Biochemist: The target is a phage tail terminator protein from Brevundimonas.

Target sequence: MSDLFTAIADRLAPLVSAAASVRAATSAAEVETEVLGPVPVVLVVPSGERWVEPREAGFQVSVAGRLGFSCVVAMTLPGGAPEWSAVRDQIRAALLGWTPDAPDAAGPVYAAGGRLLAYSAGDGGRWVHAFDFNLPAQATYGIQ

Starting minibinder: LSPEAREMVEDSIEQLEDEIENGLYDDDGSSSPGGLFSFLDEISKKYNTKSYKEKMIKELKELL

Folding the sequences together gives this model.
């Protein structure tokens, strides 16, 4: 069992054949660096968690919530346009309805939106887009 | 432009124009619900302003 973002990147890598690379990223600085590298690149990034009211029963604390992540895709435009639809469709096909085999994952991935994050003609047409997702989560901890 | 690139550009312009029309931008960065910061929010702060969205629309239209 891998951590969630590694599990998502591992799921995507063989299934998003239109991308030059797929990897997890764990900091804003890492994302900013990687989106300037070879493209198309897919970066799996955390995009928030929400945990609801914990429940204590016996020697355990149980919480439920939602885990958010995004697939940040960088490419060039117009040069990278033929791969865009393929990358988008492959990401969606790989993730929607799939339940990660990862700690705290308690249900399937849902789409949560997407947006163009950045475009700059001055960077050779660098295009950066985010596809947002979330999934149900549950965690149980022992009280010591 | 290839048909694929044209479609991407046109779709993105339409989405950005809809975002501006519906006020989906944050010029002051003060709305941070939940009180926890996602590092993706940190990346997107400077790109989620009305002025930056207008700049993107202008540059995308120049491709057409």
């Amino acid at each position: 069992m891998s951590d969630l973002f590694t599990a998502i990147a591992d799921r995507l890598a063989p299934l998003v054949s239109a991308a030059a690379s797929v990897r997890a990223a764990t900091s804003a600085a890492e994302v900013e660096t990687e989106v300037l590298g070879p493209v198309p690149v897919v970066l799996v990034v955390p995009s928030g968690e929400r945990w609801v009211e914990p429940r204590e029963a016996g020697f355990q604390v149980s919480v439920a919530g939602r885990l958010g992540f995004s697939c940040v895709v960088a490419m060039t435009l117009p040069g990278g346009a033929p791969e865009w639809s393929a990358v988008r469709d492959q990401i969606r096909a790989a993730l929607l309805g799939w339940t990660p085999d990862a700690p705290d994952a308690a249900g399937p991935v849902y789409a949560a939106g997407g947006r163009l994050l950045a475009y700059s003609a001055g960077d050779g047409g660098r295009w950066v887009h985010a596809f947002d997702f979330n999934l149900p989560a549950q965690a149980t901890y022992g009280i010591q | 432009l290839s048909p694929e690139a044209r479609e991407m550009v046109e779709d993105s312009i339409e989405q950005l124009e809809d975002e501006i029309e519906n006020g989906l931008y944050d010029d002051d960065g003060s709305s941070s619900p939940g009180g926890l910061f996602s590092f993706l929010d940190e990346i997107s702060k400077k790109y989620n302003t009305k002025s930056y969205k207008e700049k993107m629309i202008k540059e995308l239209k120049e491709l057409l």

Structural biologist: All structures and binding outcomes here are computer predictions, not measurements.

Biochemist: What does L60->S do in the binder's second helix?

Structural biologist: Predicted affinity decreases sharply. Leucine lies against the target's Y119 and W127, whereas the serine design has no reliable docked position. A small polar side chain probably cannot cover those aromatic rings.

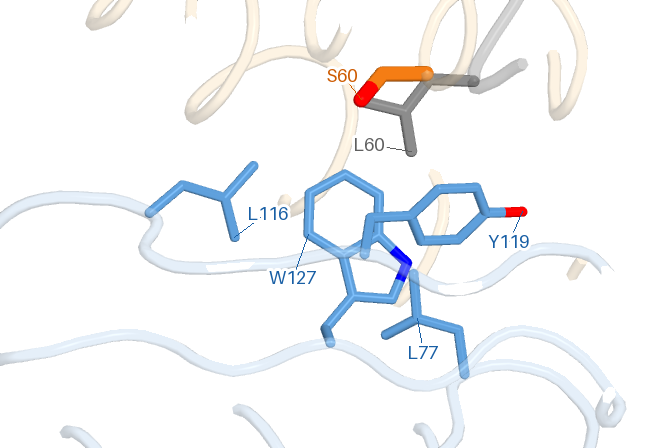
L60->S beside target L77, L116, Y119 and W127, with the old side chain gray, the new one orange and target residues blue. These views use one predicted model apiece and draw its polar contacts as dashes; the text counts only contacts that most of the models share.

Biochemist: And P33->L, in the binder's loop?

Structural biologist: That design ranks higher and becomes the parent. Neither residue makes lasting contact with the target, so the contacts don't explain the gain.

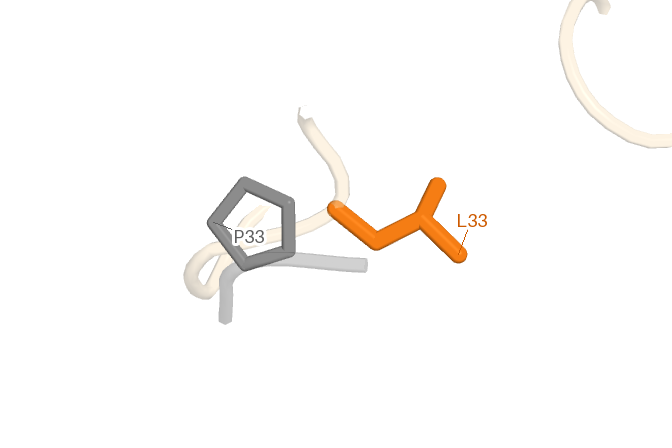
P33->L, with no target residue near enough to draw.

Biochemist: How about Q15->T, F39->V and L63->E together?

Structural biologist: It is predicted to bind more weakly, so the parent stays. Threonine loses glutamine's hydrogen bond to the target's G114 backbone. Valine keeps phenylalanine's partners and adds a backbone hydrogen bond with target P46. E63 hydrogen-bonds to target Y119, but both it and binder M8 lose touch with target L77, which may cost hydrophobic burial.

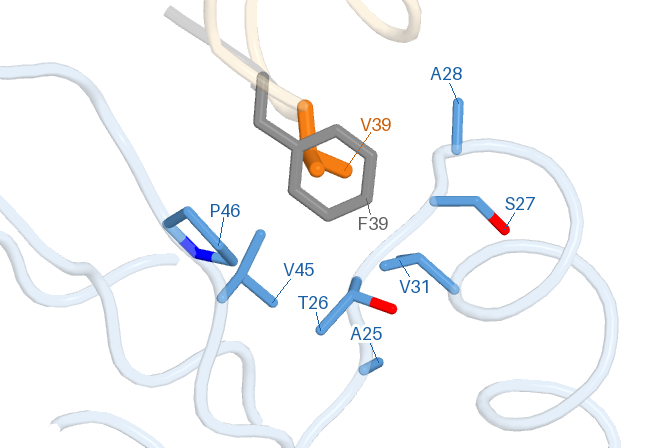
F39->V near target T26, S27, A28, V45 and P46.

Biochemist: What about S12->G, F39->N and E42->Y?

Structural biologist: Predicted affinity increases, and this is the new parent. Position 39 gives up its contacts, but Y42 reaches the target's V45, a nonpolar surface better suited to a ring than to glutamate. Position 12 only grazes the target either way, while binder Q15 and L16 settle against target L116, Q15 hydrogen-bonding to its backbone. No single substitution can take the credit.

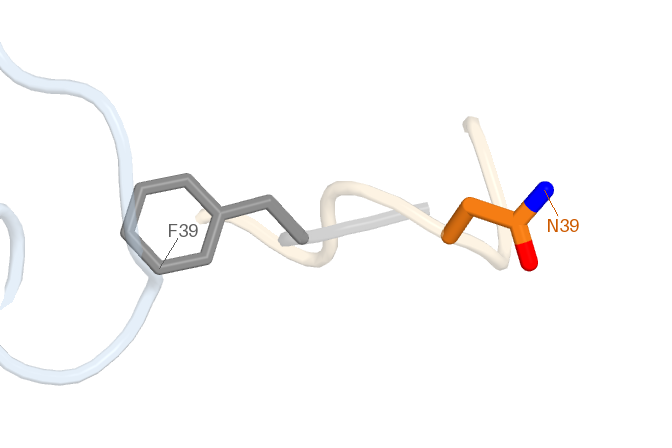
F39->N, with the old binder overlaid on the new pose and no target residue within drawing range.

Biochemist: Suppose we combine G12->Y with L36->A?

Structural biologist: The design ranks far lower, with no dependable pose, and is dropped. L36 has no stable contact to lose, while G12 sits just beside target L116 and W127. Tyrosine may crowd that spot, though the two changes aren't separated.

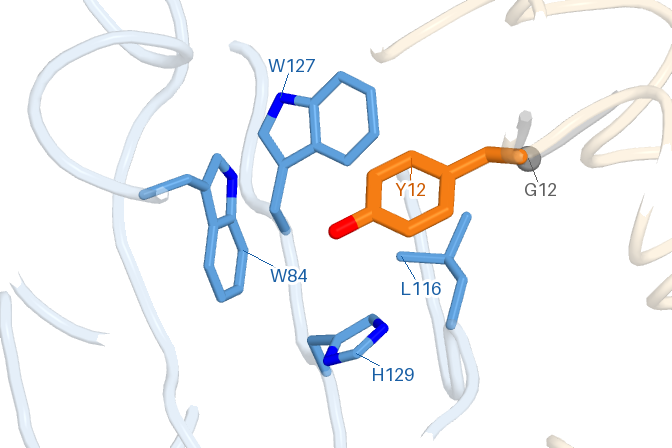
G12->Y near target W84, L116, W127 and H129.

Biochemist: What follows from L40->Q, L60->I and L63->V?

Structural biologist: A poorer predicted binder, so we keep the parent. Isoleucine still meets target Y119 and W127, and position 40 remains marginal. The shorter V63 loses leucine's light touch on target L77 and P78, but such small differences leave the cause unclear.

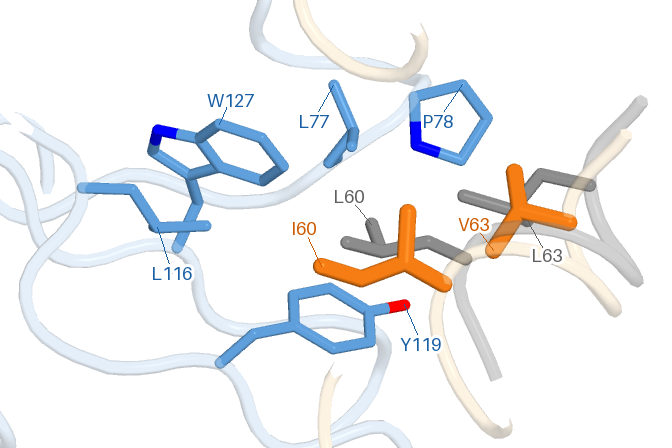
L60->I and L63->V with target L77, P78, Y119 and W127.

Biochemist: And two lysines, Q15->K and E59->K?

Structural biologist: The predicted effect is strongly negative, and neither is kept. In the parent, Q15 and E59 hydrogen-bond to the target backbone at L116 and A121, respectively. The lysine design finds no convincing pose. Repulsion between K15 and the target's R115 is one possible reason.

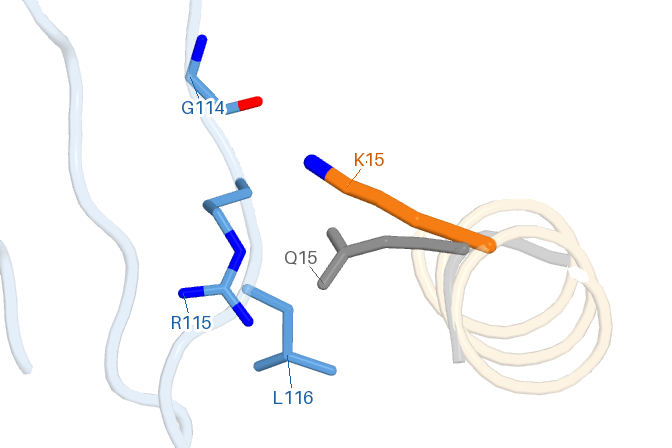
Q15->K overlaid on the parent's pose, beside target G114, R115 and L116.

Biochemist: How do L1->I and I43->V fare?

Structural biologist: The ranking is essentially unchanged, and the parent stays. Position 1 still rests on target P78 and position 43 on target L117, so both seem to tolerate a similar aliphatic side chain.

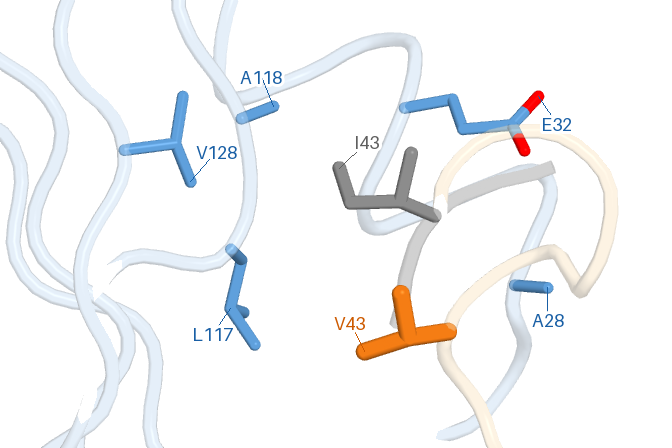
I43->V near target L117, A118 and V128.

Biochemist: What about L16->Q with Y52->F?

Structural biologist: Predicted affinity holds about level, so neither carries forward. Q16 trades packing against target L116 for a hydrogen bond to its backbone. F52, lacking the hydroxyl, loses a bond to the target's Y119 backbone but contacts A118. Binder N39 and S44 gain hydrogen bonds to target D132 and E32, so gains and losses may cancel.

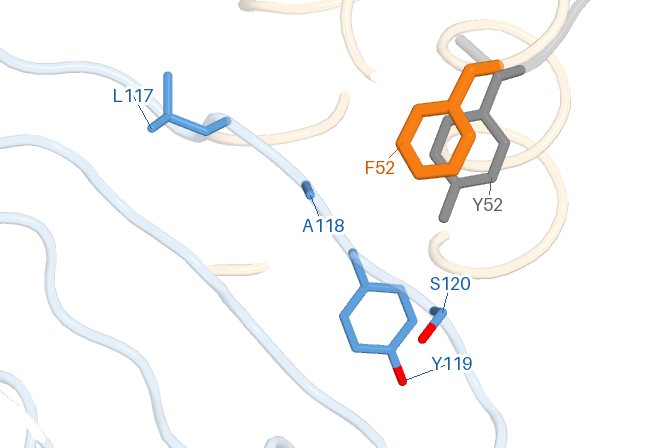
Y52->F beside target L117, A118, Y119 and S120.

Biochemist: And L40->R, Y52->L and E59->D?

Structural biologist: The predicted effect is roughly neutral, leaving the parent in place. R40 and L52 have no persistent target contacts. The shorter D59 still touches target Y119 and A121 but loses its hydrogen bond. The backbone bonds made by binder Y52 and E59 therefore look dispensable.

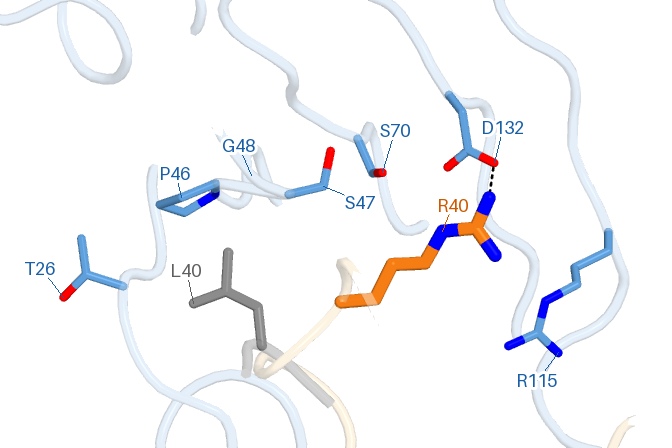
L40->R near target P46, S47, R115 and D132.

Biochemist: In the first helix, what do A5->P and V9->Y do?

Structural biologist: The design ranks lower and is set aside. Y9 gains contacts with target L77, P78 and W127, but position 5 shifts from target P78 to A81, while binder L1 loses P78 and M8 loses A81. Proline's backbone constraint or tyrosine's bulk may displace the helix.

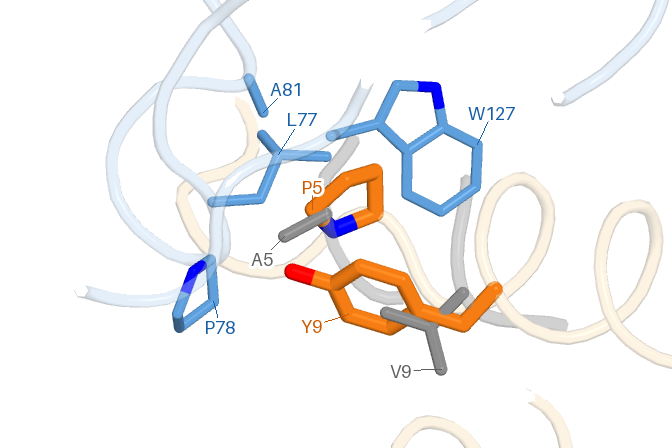
A5->P and V9->Y with target L77, P78, A81 and W127.

Biochemist: What happens with M8->F, D41->N, M56->L and L60->W?

Structural biologist: It is predicted to bind much more weakly, so the parent stands. No trustworthy pose emerges. In the parent, M8 fits among target L77, A81, W84 and W127, M56 covers A118 and Y119, and D41 is peripheral. Rigid rings at 8 and 60 could overfill the area around target W127, but any of the substitutions might contribute.

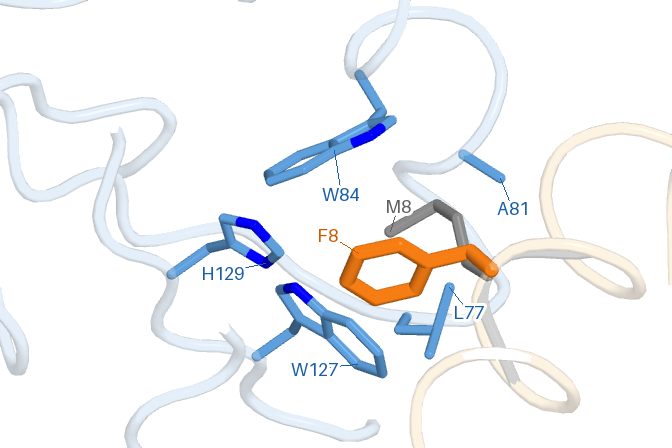
M8->F overlaid on the parent's pose, among target L77, A81, W84 and W127.

Biochemist: How about E59->A with L60->F?

Structural biologist: It ranks about the same, and the parent is retained. Alanine loses target A121, hydrogen bond included, while phenylalanine keeps Y119 and W127 and adds L116. Position 60 can apparently hold a ring of this size, though its gain could mask a loss at 59.

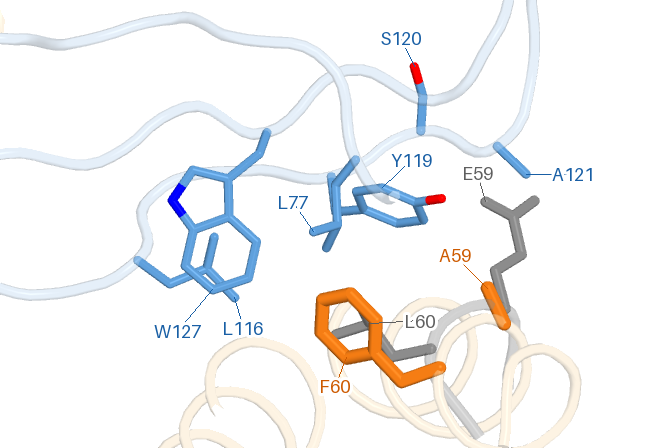
E59->A and L60->F near target L116, Y119, A121 and W127.

Biochemist: And Q15->Y, E19->S and L36->Y?

Structural biologist: Predicted affinity decreases, so these are discarded. Y15 still lies against target R115 and L116 but lacks glutamine's backbone bond. S19 removes a negative charge near R115, and Y36 merely brushes the region around target R50. The lost polar interactions may be the cost.

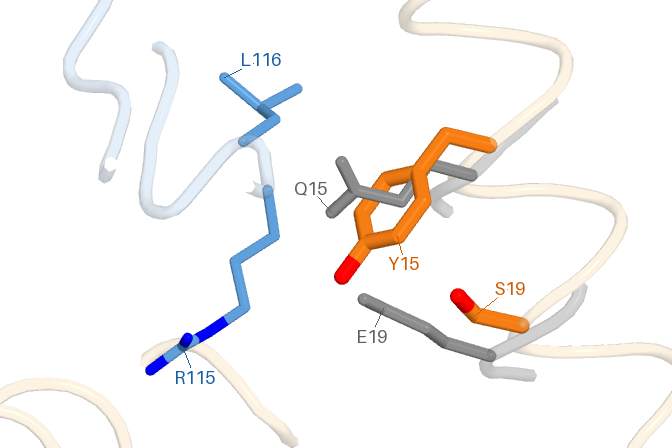
Q15->Y and E19->S beside target R115 and L116.

Biochemist: What do L36->P and S38->G do in the loop?

Structural biologist: They give a better predicted binder, which becomes the parent. Neither old residue holds on to the target. Now P36 rests on target R50, G38 makes a backbone hydrogen bond with target S47, and binder F37 lies across target G48, E49 and R50. Proline's rigidity and glycine's freedom may together shape the loop to this strand.

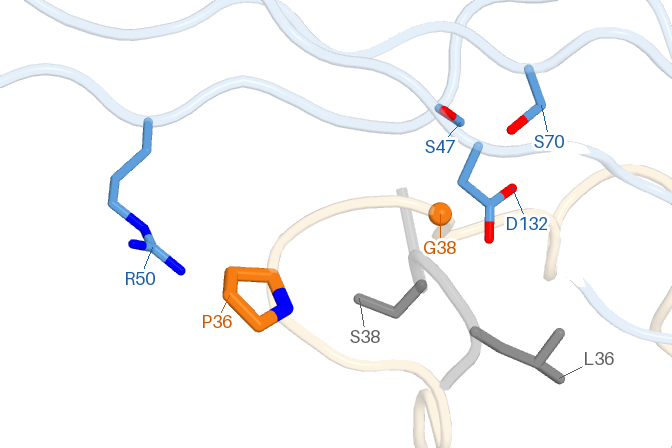
L36->P and S38->G near target S47, R50, S70 and D132, with the old binder overlaid on the new pose.

Biochemist: What about S32->H, G34->A, L40->Y and S51->E?

Structural biologist: The design is predicted to bind more tightly, and all are carried forward. Position 40 moves from target S47, S70 and L117 to R115, L117, A130 and D132, hydrogen-bonding to D132. Tyrosine suits that mixed surface, offering both a ring and a hydroxyl. The backbones of binder A34 and P36 bond to target R115 and R50, and L33 reaches R115 and L117. Hydrogen bonds to the target's P46 and S47 backbone disappear, and positions 32 and 51 stay clear. The loop seems to reseat, so the credit belongs to the set.

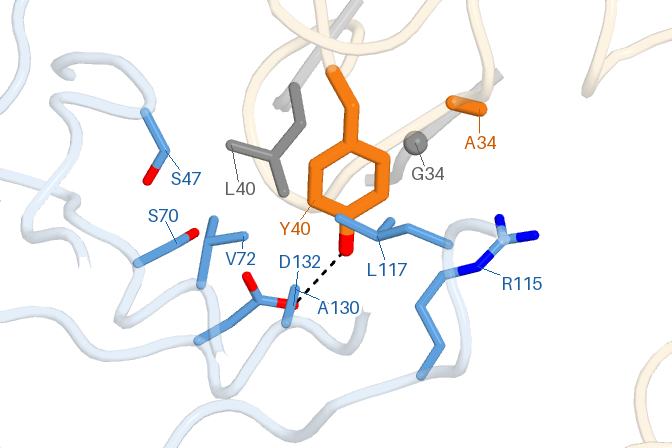
G34->A and L40->Y with target R115, L117, A130 and D132.

Biochemist: And two tryptophans, I43->W and L63->W?

Structural biologist: The predicted effect is negative, and the parent stays. W43 spreads beyond target L117 to neighbors including V31, V35 and V128. W63 leaves target L77 for P78 and a hydrogen bond to Y119. Meanwhile binder L33 loses target R115 and L117, and P36 loses D132, suggesting that the extra bulk disturbs the loop's fit.

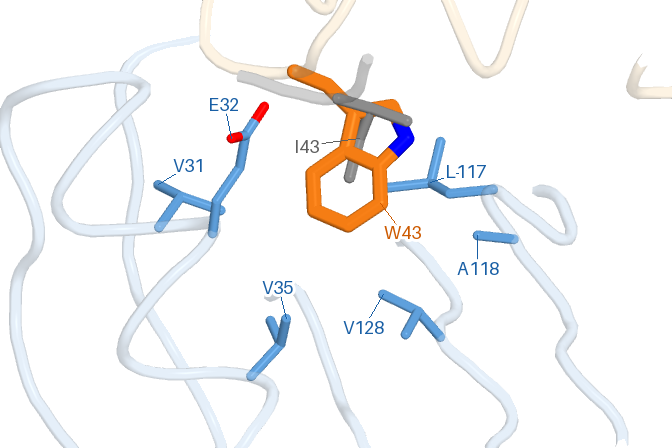
I43->W among target V31, E32, V35, L117, A118 and V128.

Biochemist: Which design comes out best overall?

Structural biologist: That last parent, which ranks far above the start and has a confidently predicted interface. It carries S12->G, S32->H, P33->L, G34->A, L36->P, S38->G, F39->N, L40->Y, E42->Y and S51->E.

Final sequence: LSPEAREMVEDGIEQLEDEIENGLYDDDGSSHLAGPFGNYDYISKKYNTKEYKEKMIKELKELL

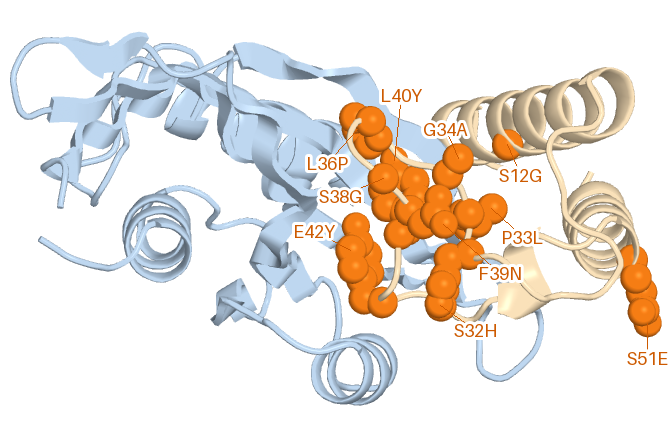
The final complex, target pale blue and binder pale orange, with side chains that differ from the start as orange spheres.

Biochemist: So what does this target want from a binder?

Structural biologist: The predictions favor hydrophobic side chains on the helices: M8 against target L77, W84 and W127, M56 over A118 and Y119, leucine or phenylalanine at 60 on Y119 and W127, and L63 on L77. They also favor a small residue at 12 and Q15 bonding to the target's L116 backbone. Binder E19 forms a salt bridge with target R115.

In the loop, they favor P36 and F37 by target R50, Y40 reaching D132, Y42 on the nonpolar patch around V45, and aliphatic residues at 33 and 43 against L117. The side-chain hydrogen bonds at 52 and 59 appear optional.

The clearest thing to avoid is a small polar residue at 60. Evidence from combined substitutions also argues against replacing Q15 or L63, lysines at 15 and 59, proline at 5 with tyrosine at 9, and bulky rings at 8, 12 or 43, even where added bulk makes more contacts.